# Changing a minibinder for Streptomyces SsgB

The target is SsgB, a sporulation-specific cell division protein from Streptomyces.

Target sequence: MPRPSTGAVNAELRALLVMPDGSVVPVSTRLGYRPDDPYAVRATFRLGGDRSVEWFFARELLRAGLLQPVGIGDVRLRPARHDGQHMVQIVLTPPAGRADLMFPWPVVTEFLQRTDAVVSPGTEHVHVDLDTQLMHLLAEH

Starting binder sequence: SRREIFERLRRALEDYLRERYGRRYHVYLEYRESGTLYVEPSPQDISEEEFDRIVHRVLAEEMRRIRRELRRR

All structures and binding changes here are computed by a model that assesses predicted interfaces; none is measured.

## Arg64→Glu and Arg72→Tyr

Does the binder hold SsgB more tightly with Arg64→Glu and Arg72→Tyr? No, predicted binding is weaker, and the model cannot place the variant reliably. In the binder's second helix, Arg64 forms a salt bridge with target Asp37 and rests against target Phe56, while Arg72, in the tail, has no lasting contact. Glutamate would bring a negative charge toward Asp37, a plausible cause, though the changes are not tested separately.

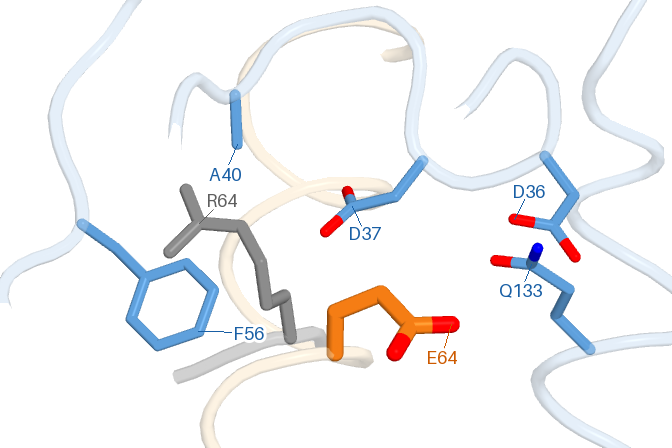
Arg64→Glu near target Asp37 and Phe56, with the old side chain in gray, the new one in orange and target residues in blue. The close-ups each come from a single predicted structure, whose polar contacts are dashed; only those that persist from model to model count as bonds in the text.

## Tyr31→Phe

Which way does binding move with Tyr31→Phe? Upward: predicted binding improves. From the binder's first strand, Tyr31 lies against Leu134, Met135 and Leu138 on a target helix. Phenylalanine keeps these contacts and also touches target Asp131. Dropping the hydroxyl probably suits this greasy surface, and the variant becomes the parent sequence.

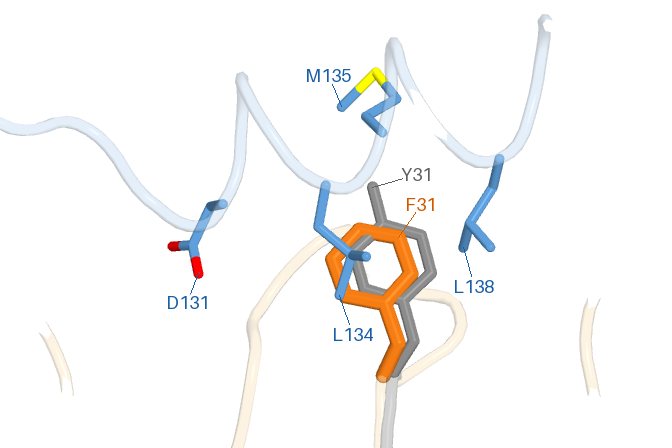
Tyr31→Phe with target Asp131, Leu134, Met135 and Leu138.

## His56→Lys

Is His56→Lys an upgrade or a downgrade? A predicted upgrade. Like the histidine, lysine reaches from the second helix to target His125, Val128 and Leu130, and it adds a hydrogen bond to the backbone of His125. Its flexible chain and polar tip may fit better here, even though binder Arg57 loses a backbone hydrogen bond to target Tyr39 and binder Ala60 loses touch with that ring. Lys56 joins Phe31 in the parent sequence.

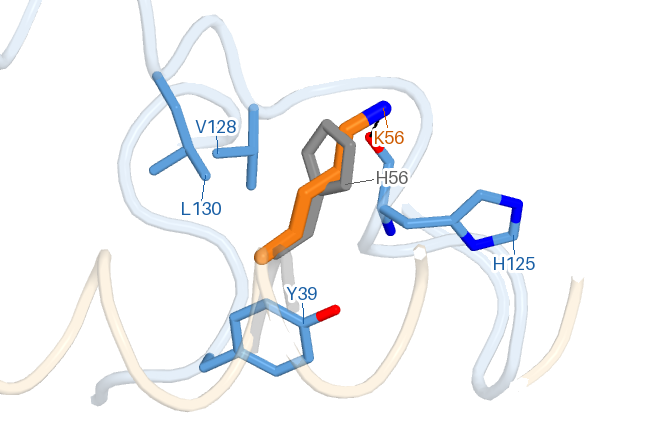
His56→Lys with target Tyr39, His125, Val128 and Leu130.

## Arg2→Phe

Is binding gained or reduced with Arg2→Phe? Sharply reduced, the model predicts. Either residue, at the start of the first helix, touches target Leu138. Elsewhere, however, binder Phe6 loses Leu138 and binder Arg68 loses target Phe56. The rigid ring may unsettle the surrounding fit, despite having a hydrophobic partner.

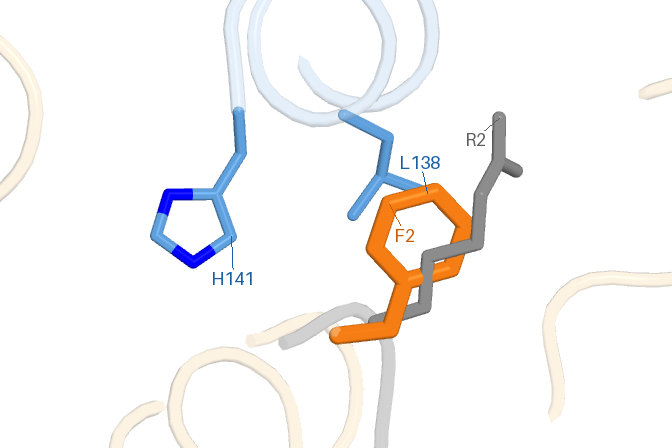
Arg2→Phe with target Leu138 and His141.

## Phe31→Gln and Arg53→Trp

Do Phe31→Gln and Arg53→Trp tighten binding? No, it is predicted to be far weaker. Glutamine retains target Leu134 but gives up Met135 and Leu138, while tryptophan, in the second helix, touches target His125 as arginine does. Binder Ala60 regains target Tyr39, and binder Arg68 loses target Phe56. The uncovered hydrophobic patch is a likely cost, but tryptophan may contribute too.

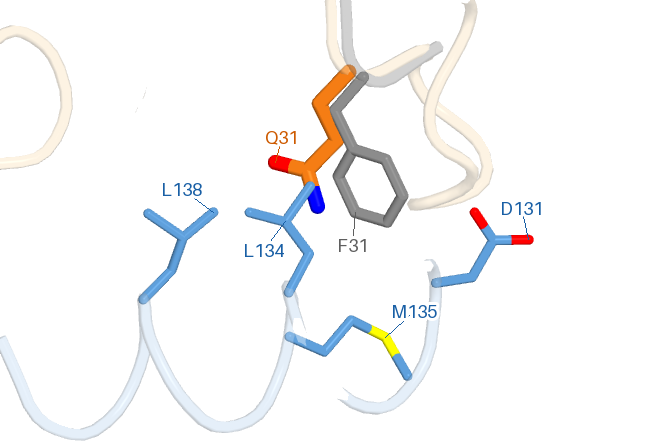
Phe31→Gln with target Leu134, Met135 and Leu138.

## Arg57→Ala

In which direction does Arg57→Ala shift binding? Steeply downward in the prediction, with no trustworthy placement of the binder. Arg57, in the second helix, leans against target Tyr39. A long, positive side chain can lie along an aromatic ring, and alanine's methyl group is presumably too short to substitute.

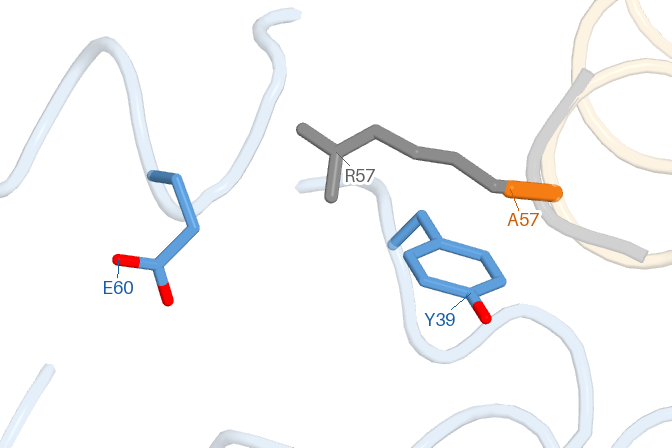
Arg57→Ala, laid onto the earlier design's pose, with target Tyr39 and Glu60.

## Arg64→Lys

Does Arg64→Lys count as an upgrade or a downgrade? A computed downgrade. Lysine preserves the salt bridge to target Asp37 but no longer touches target Phe56. Charge alone therefore seems insufficient: arginine's broad, flat tip may let it serve the acid and the ring together.

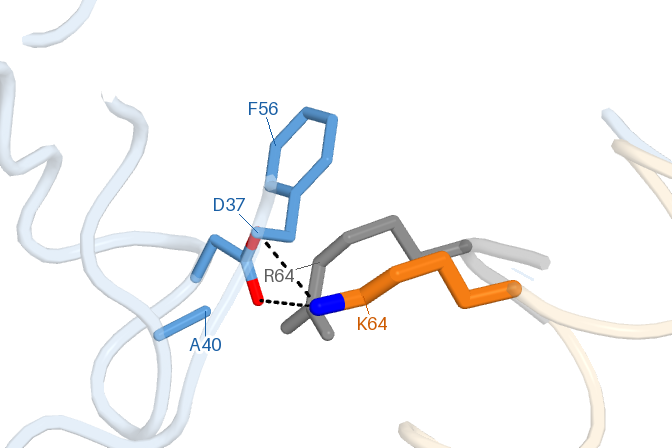
Arg64→Lys with target Asp37, Ala40 and Phe56.

## Met63→Gln

Does Met63→Gln gain or lose binding? It loses a great deal in the model. Met63, in the second helix, nestles against target Gln133, Leu134 and Leu137. Glutamine keeps Leu137 and hydrogen-bonds to target Glu140, and the whole binder shifts.

Binder Lys56 finds hydrogen bonds to target Val128 and Gln133, and binder Leu59 trades target Leu130 for Gln133. Meanwhile, binder Phe31 and Leu37 lose target Met135 and Leu134, respectively. The new polar contacts apparently cannot repay the lost hydrophobic ones.

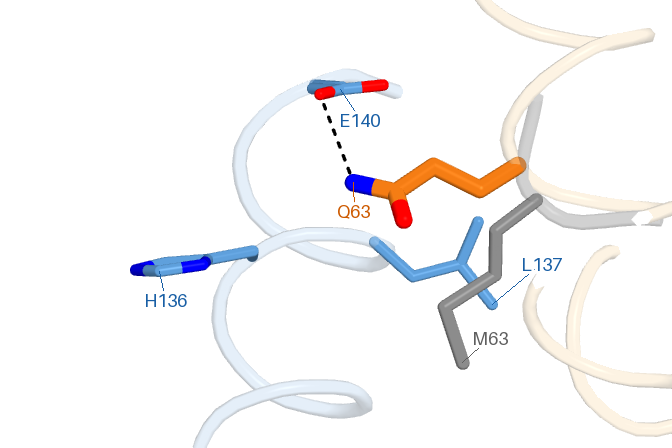
Met63→Gln, with the old binder laid onto the new pose, beside target His136, Leu137 and Glu140.

## Arg67→Tyr

Does the Arg67→Tyr variant bind more tightly than the parent sequence? No, predicted binding is essentially unchanged. Late in the second helix, Arg67 only grazes target Gln133 and Leu137, whereas tyrosine settles against Leu137 and Glu140. The fuller contact brings no evident benefit, so arginine stays.

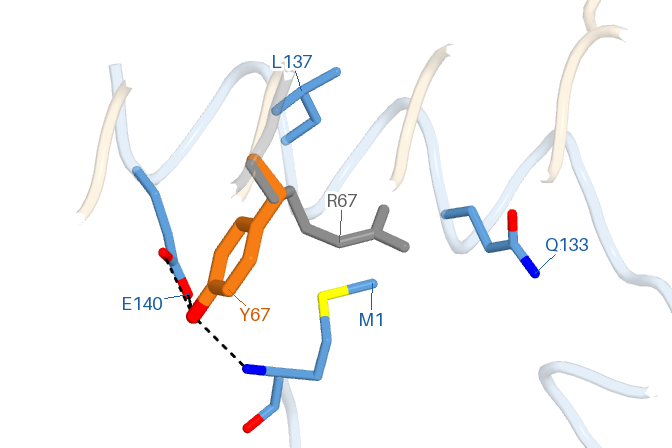
Arg67→Tyr with target Gln133, Leu137 and Glu140.

## Leu37→Ala and Arg53→Lys

Which way do Leu37→Ala and Arg53→Lys take binding? Far downward, by the model's estimate. Leu37, on the binder's second strand, touches target Leu130 and Leu134 and makes a backbone hydrogen bond to Asp131. Alanine holds none of these, while Lys53 still meets target His125.

Binder Phe31 exchanges target Met135 and Leu138 for Leu130, and binder Arg68 loses target Phe56. Removing leucine's bulk probably lets the interface rearrange, although the paired change prevents firm blame.

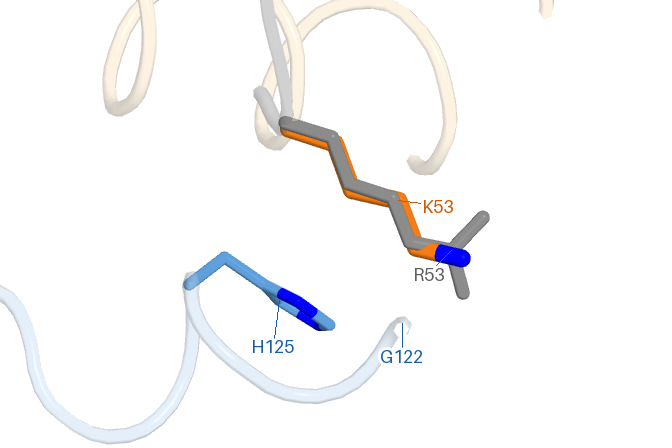
Arg53→Lys with target Gly122 and His125.

## Phe31→Thr and Leu37→Asn

Are Phe31→Thr and Leu37→Asn together an upgrade or a downgrade? A large predicted downgrade, leaving the binder's position uncertain. The original strand residues jointly cover target Leu130, Leu134, Met135 and Leu138. Both replacements are more polar, which likely leaves that surface without a suitable partner.

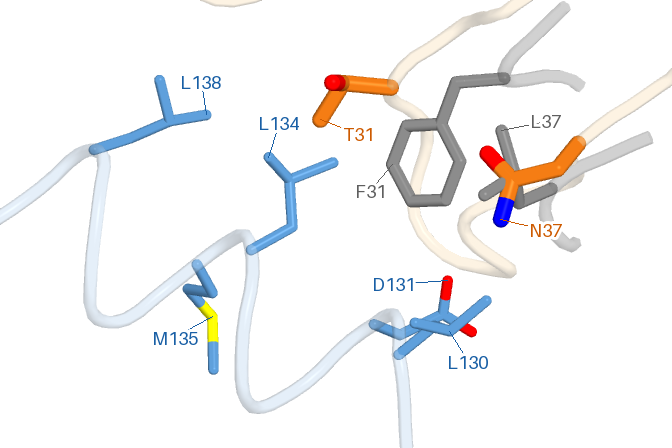
Phe31→Thr and Leu37→Asn with target Leu130, Asp131, Leu134, Met135 and Leu138.

## Phe31→Tyr and Arg57→Glu

Is binding gained or reduced with Phe31→Tyr and Arg57→Glu? Reduced, according to the model. The restored tyrosine touches target Leu134 and Leu138 but misses Met135, and binder Leu37 loses target Leu130. Glu57 still reaches target Tyr39. Since phenylalanine has already outperformed tyrosine at position 31, the decline cannot simply be assigned to the charge reversal.

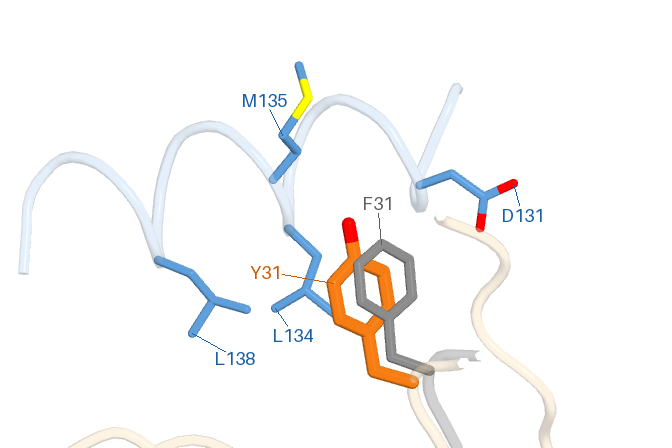
Phe31→Tyr with target Leu134, Met135 and Leu138.

## Met63→Pro and Leu70→Ala

Is binding tighter with Met63→Pro and Leu70→Ala? No, it is predicted to be much weaker, and no dependable arrangement emerges. In the parent sequence, Met63 meets target Gln133, Leu134 and Leu137, and Leu70, near the end of the same helix, meets target His141. Proline tends to break helices and alanine shortens the reach, so either could do harm.

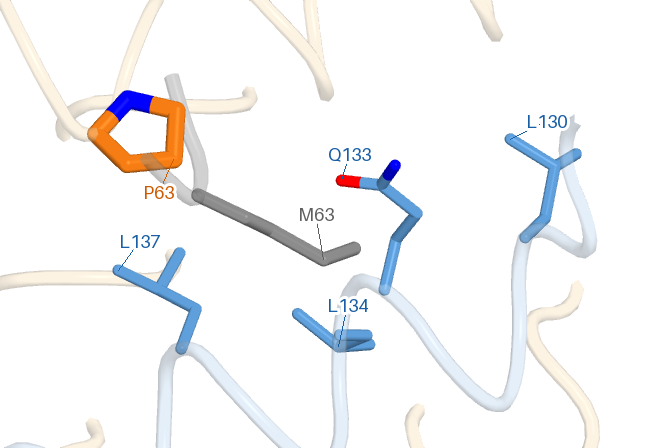
Met63→Pro with target Leu130, Gln133, Leu134 and Leu137.

## Lys56→Trp

Where does Lys56→Trp send binding? Sharply downward in the model, which cannot settle on how the variant docks. Lysine fits alongside target His125, Val128 and Leu130 and hydrogen-bonds to the His125 backbone. Histidine's small ring is accommodated here, so tryptophan's bulk is a likelier problem than aromaticity itself.

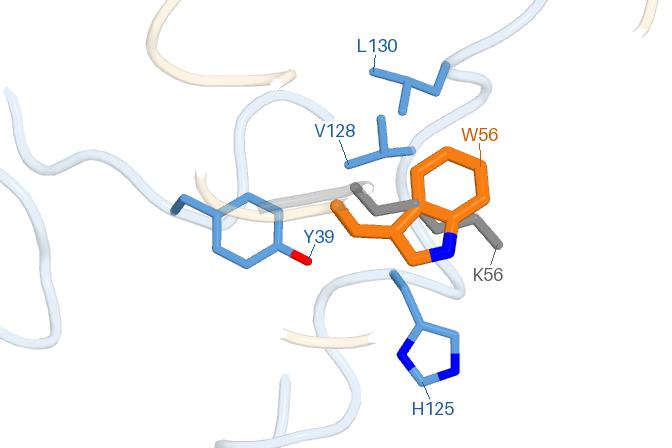
Lys56→Trp with target Tyr39, His125, Val128 and Leu130.

## Ile5→Pro

Is Ile5→Pro a step up or down? A step down in predicted binding. Ile5, in the first helix, contacts target Leu137 and Leu138. Proline has no stable contact, and binder Arg2 also loses Leu138. The change removes a branched hydrophobic side chain and may distort the start of the helix.

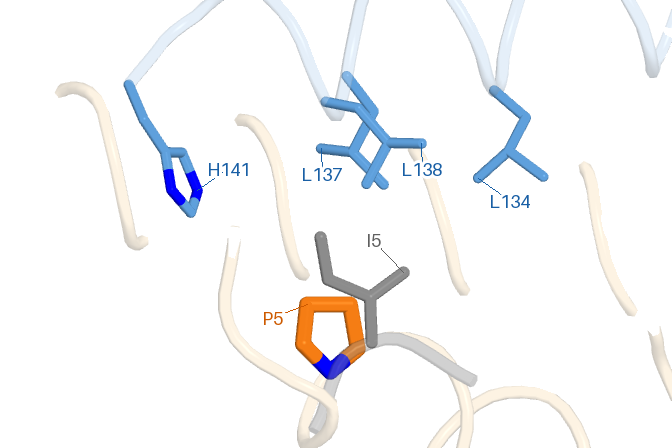
Ile5→Pro with target Leu134, Leu137 and Leu138.

## Ser1→Thr and Phe31→Ile

Do Ser1→Thr and Phe31→Ile add to binding or reduce it? They reduce it, as modelled. Neither residue at the binder's first position steadily touches the target. Ile31 keeps target Leu134 but loses Met135 and Leu138, which suggests that position 31 needs a ring's reach as well as hydrophobicity, though this variant does not isolate it.

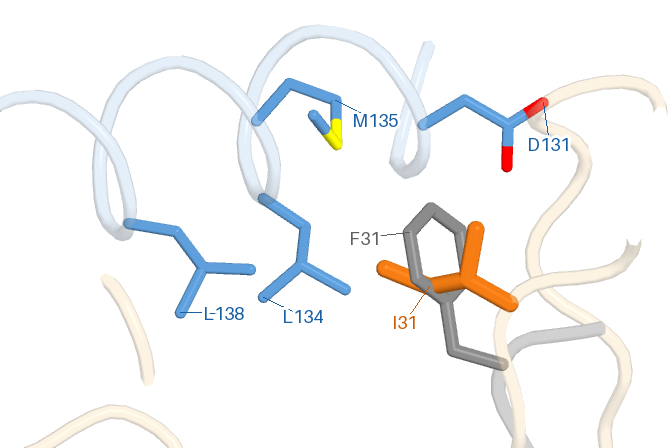
Phe31→Ile with target Leu134, Met135 and Leu138.

## Arg57→Lys and Met63→Leu

Does the variant with Arg57→Lys and Met63→Leu bind more tightly? Yes, it is predicted to. Lys57 maintains arginine's contact with target Tyr39. Leu63 only brushes target Leu130, Gln133, Leu134 and Leu137, where methionine sat more firmly against Gln133 and the latter leucines. Binder Ile5 loses target Leu138, and binder Lys56 loses its hydrogen bond to target His125.

These contacts do not explain the gain, and neither change can take the credit alone. Both enter the parent sequence.

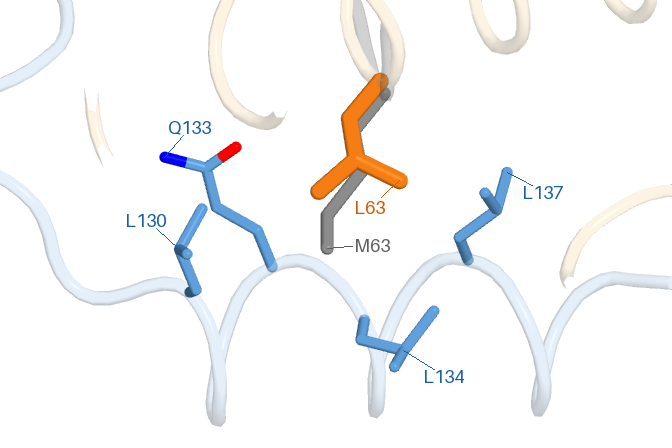
Met63→Leu with target Leu130, Gln133, Leu134 and Leu137.

## Arg53→Tyr

Which way does binding go with Arg53→Tyr? Downward: predicted binding deteriorates. Tyrosine touches target His125 just as arginine does, and binder Ala60 gains contact with target Tyr39 and Val128. No lost contact accounts for the result.

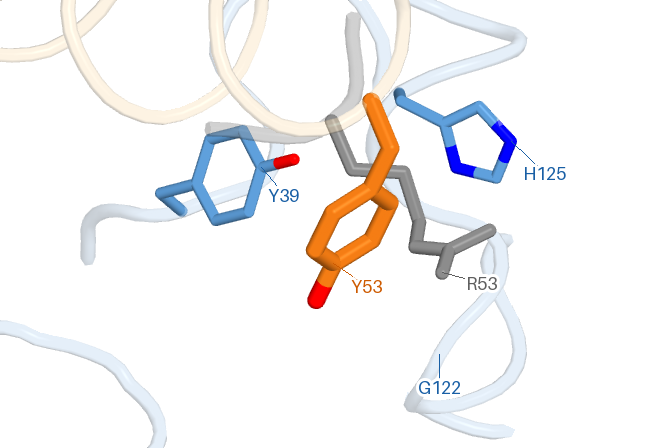
Arg53→Tyr with target Tyr39, Gly122 and His125.

## Leu63→Trp

Is Leu63→Trp an upgrade or a downgrade? A large predicted downgrade, without a credible bound structure. Leucine's light contact with target Leu130, Gln133, Leu134 and Leu137 might suggest spare room, but tryptophan is probably too large for the gap between the helices.

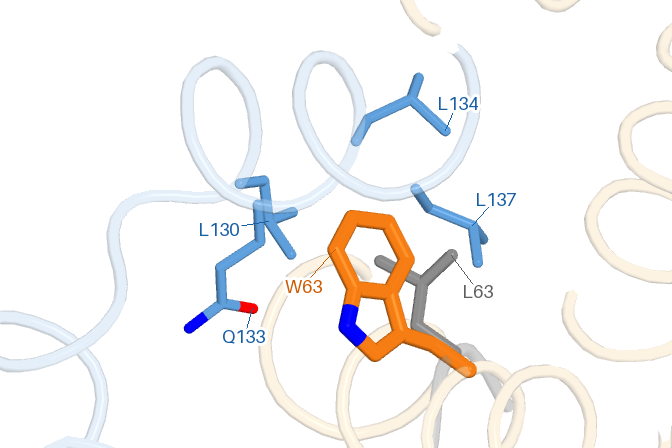
Leu63→Trp with target Leu130, Gln133, Leu134 and Leu137.

## The resulting design

The best design carries Tyr31→Phe, His56→Lys, Arg57→Lys and Met63→Leu. It is predicted to bind far better than the starting binder, and its interface is modelled with confidence.

Final binder sequence: SRREIFERLRRALEDYLRERYGRRYHVYLEFRESGTLYVEPSPQDISEEEFDRIVKKVLAEELRRIRRELRRR

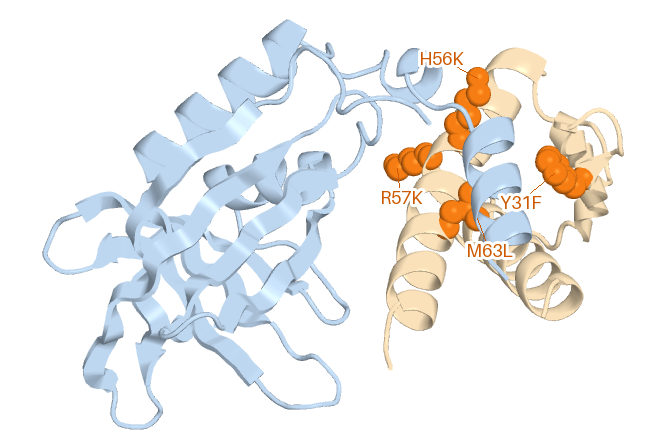
The whole final complex, with the target in pale blue, the binder in pale orange and side chains that differ from the start as orange spheres.

## What SsgB wants from a binder

The predictions favor hydrophobic cover for the target helix bearing Leu130, Leu134, Met135, Leu137 and Leu138. Binder Phe31 spans much of it, helped by Ile5, Phe6, Leu59, Ile66 and Leu37, whose backbone also hydrogen-bonds to target Asp131. Binder position 63 appears to suit a medium-sized nonpolar residue, leucine or methionine.

Around that patch, the model prefers long, positive side chains. On the binder, these are Arg2 by target Leu138, Arg53 and Lys56 by target His125, lysine or arginine at 57 against target Tyr39, and Arg64 reaching both target Asp37 and Phe56. In the final model, binder Arg68 also forms a salt bridge with target Glu54, and binder Arg67 hydrogen-bonds to target Gln133, though tyrosine at 67 does about as well in an earlier variant.

The predictions argue against smaller or polar residues at binder positions 31 and 37, alanine at 57, glutamine at 63 and prolines in the helices. They also disfavor large rings at 2, 53, 56 and 63. Along this surface, a side chain's size and chemistry seem to matter more than whether it adds another contact.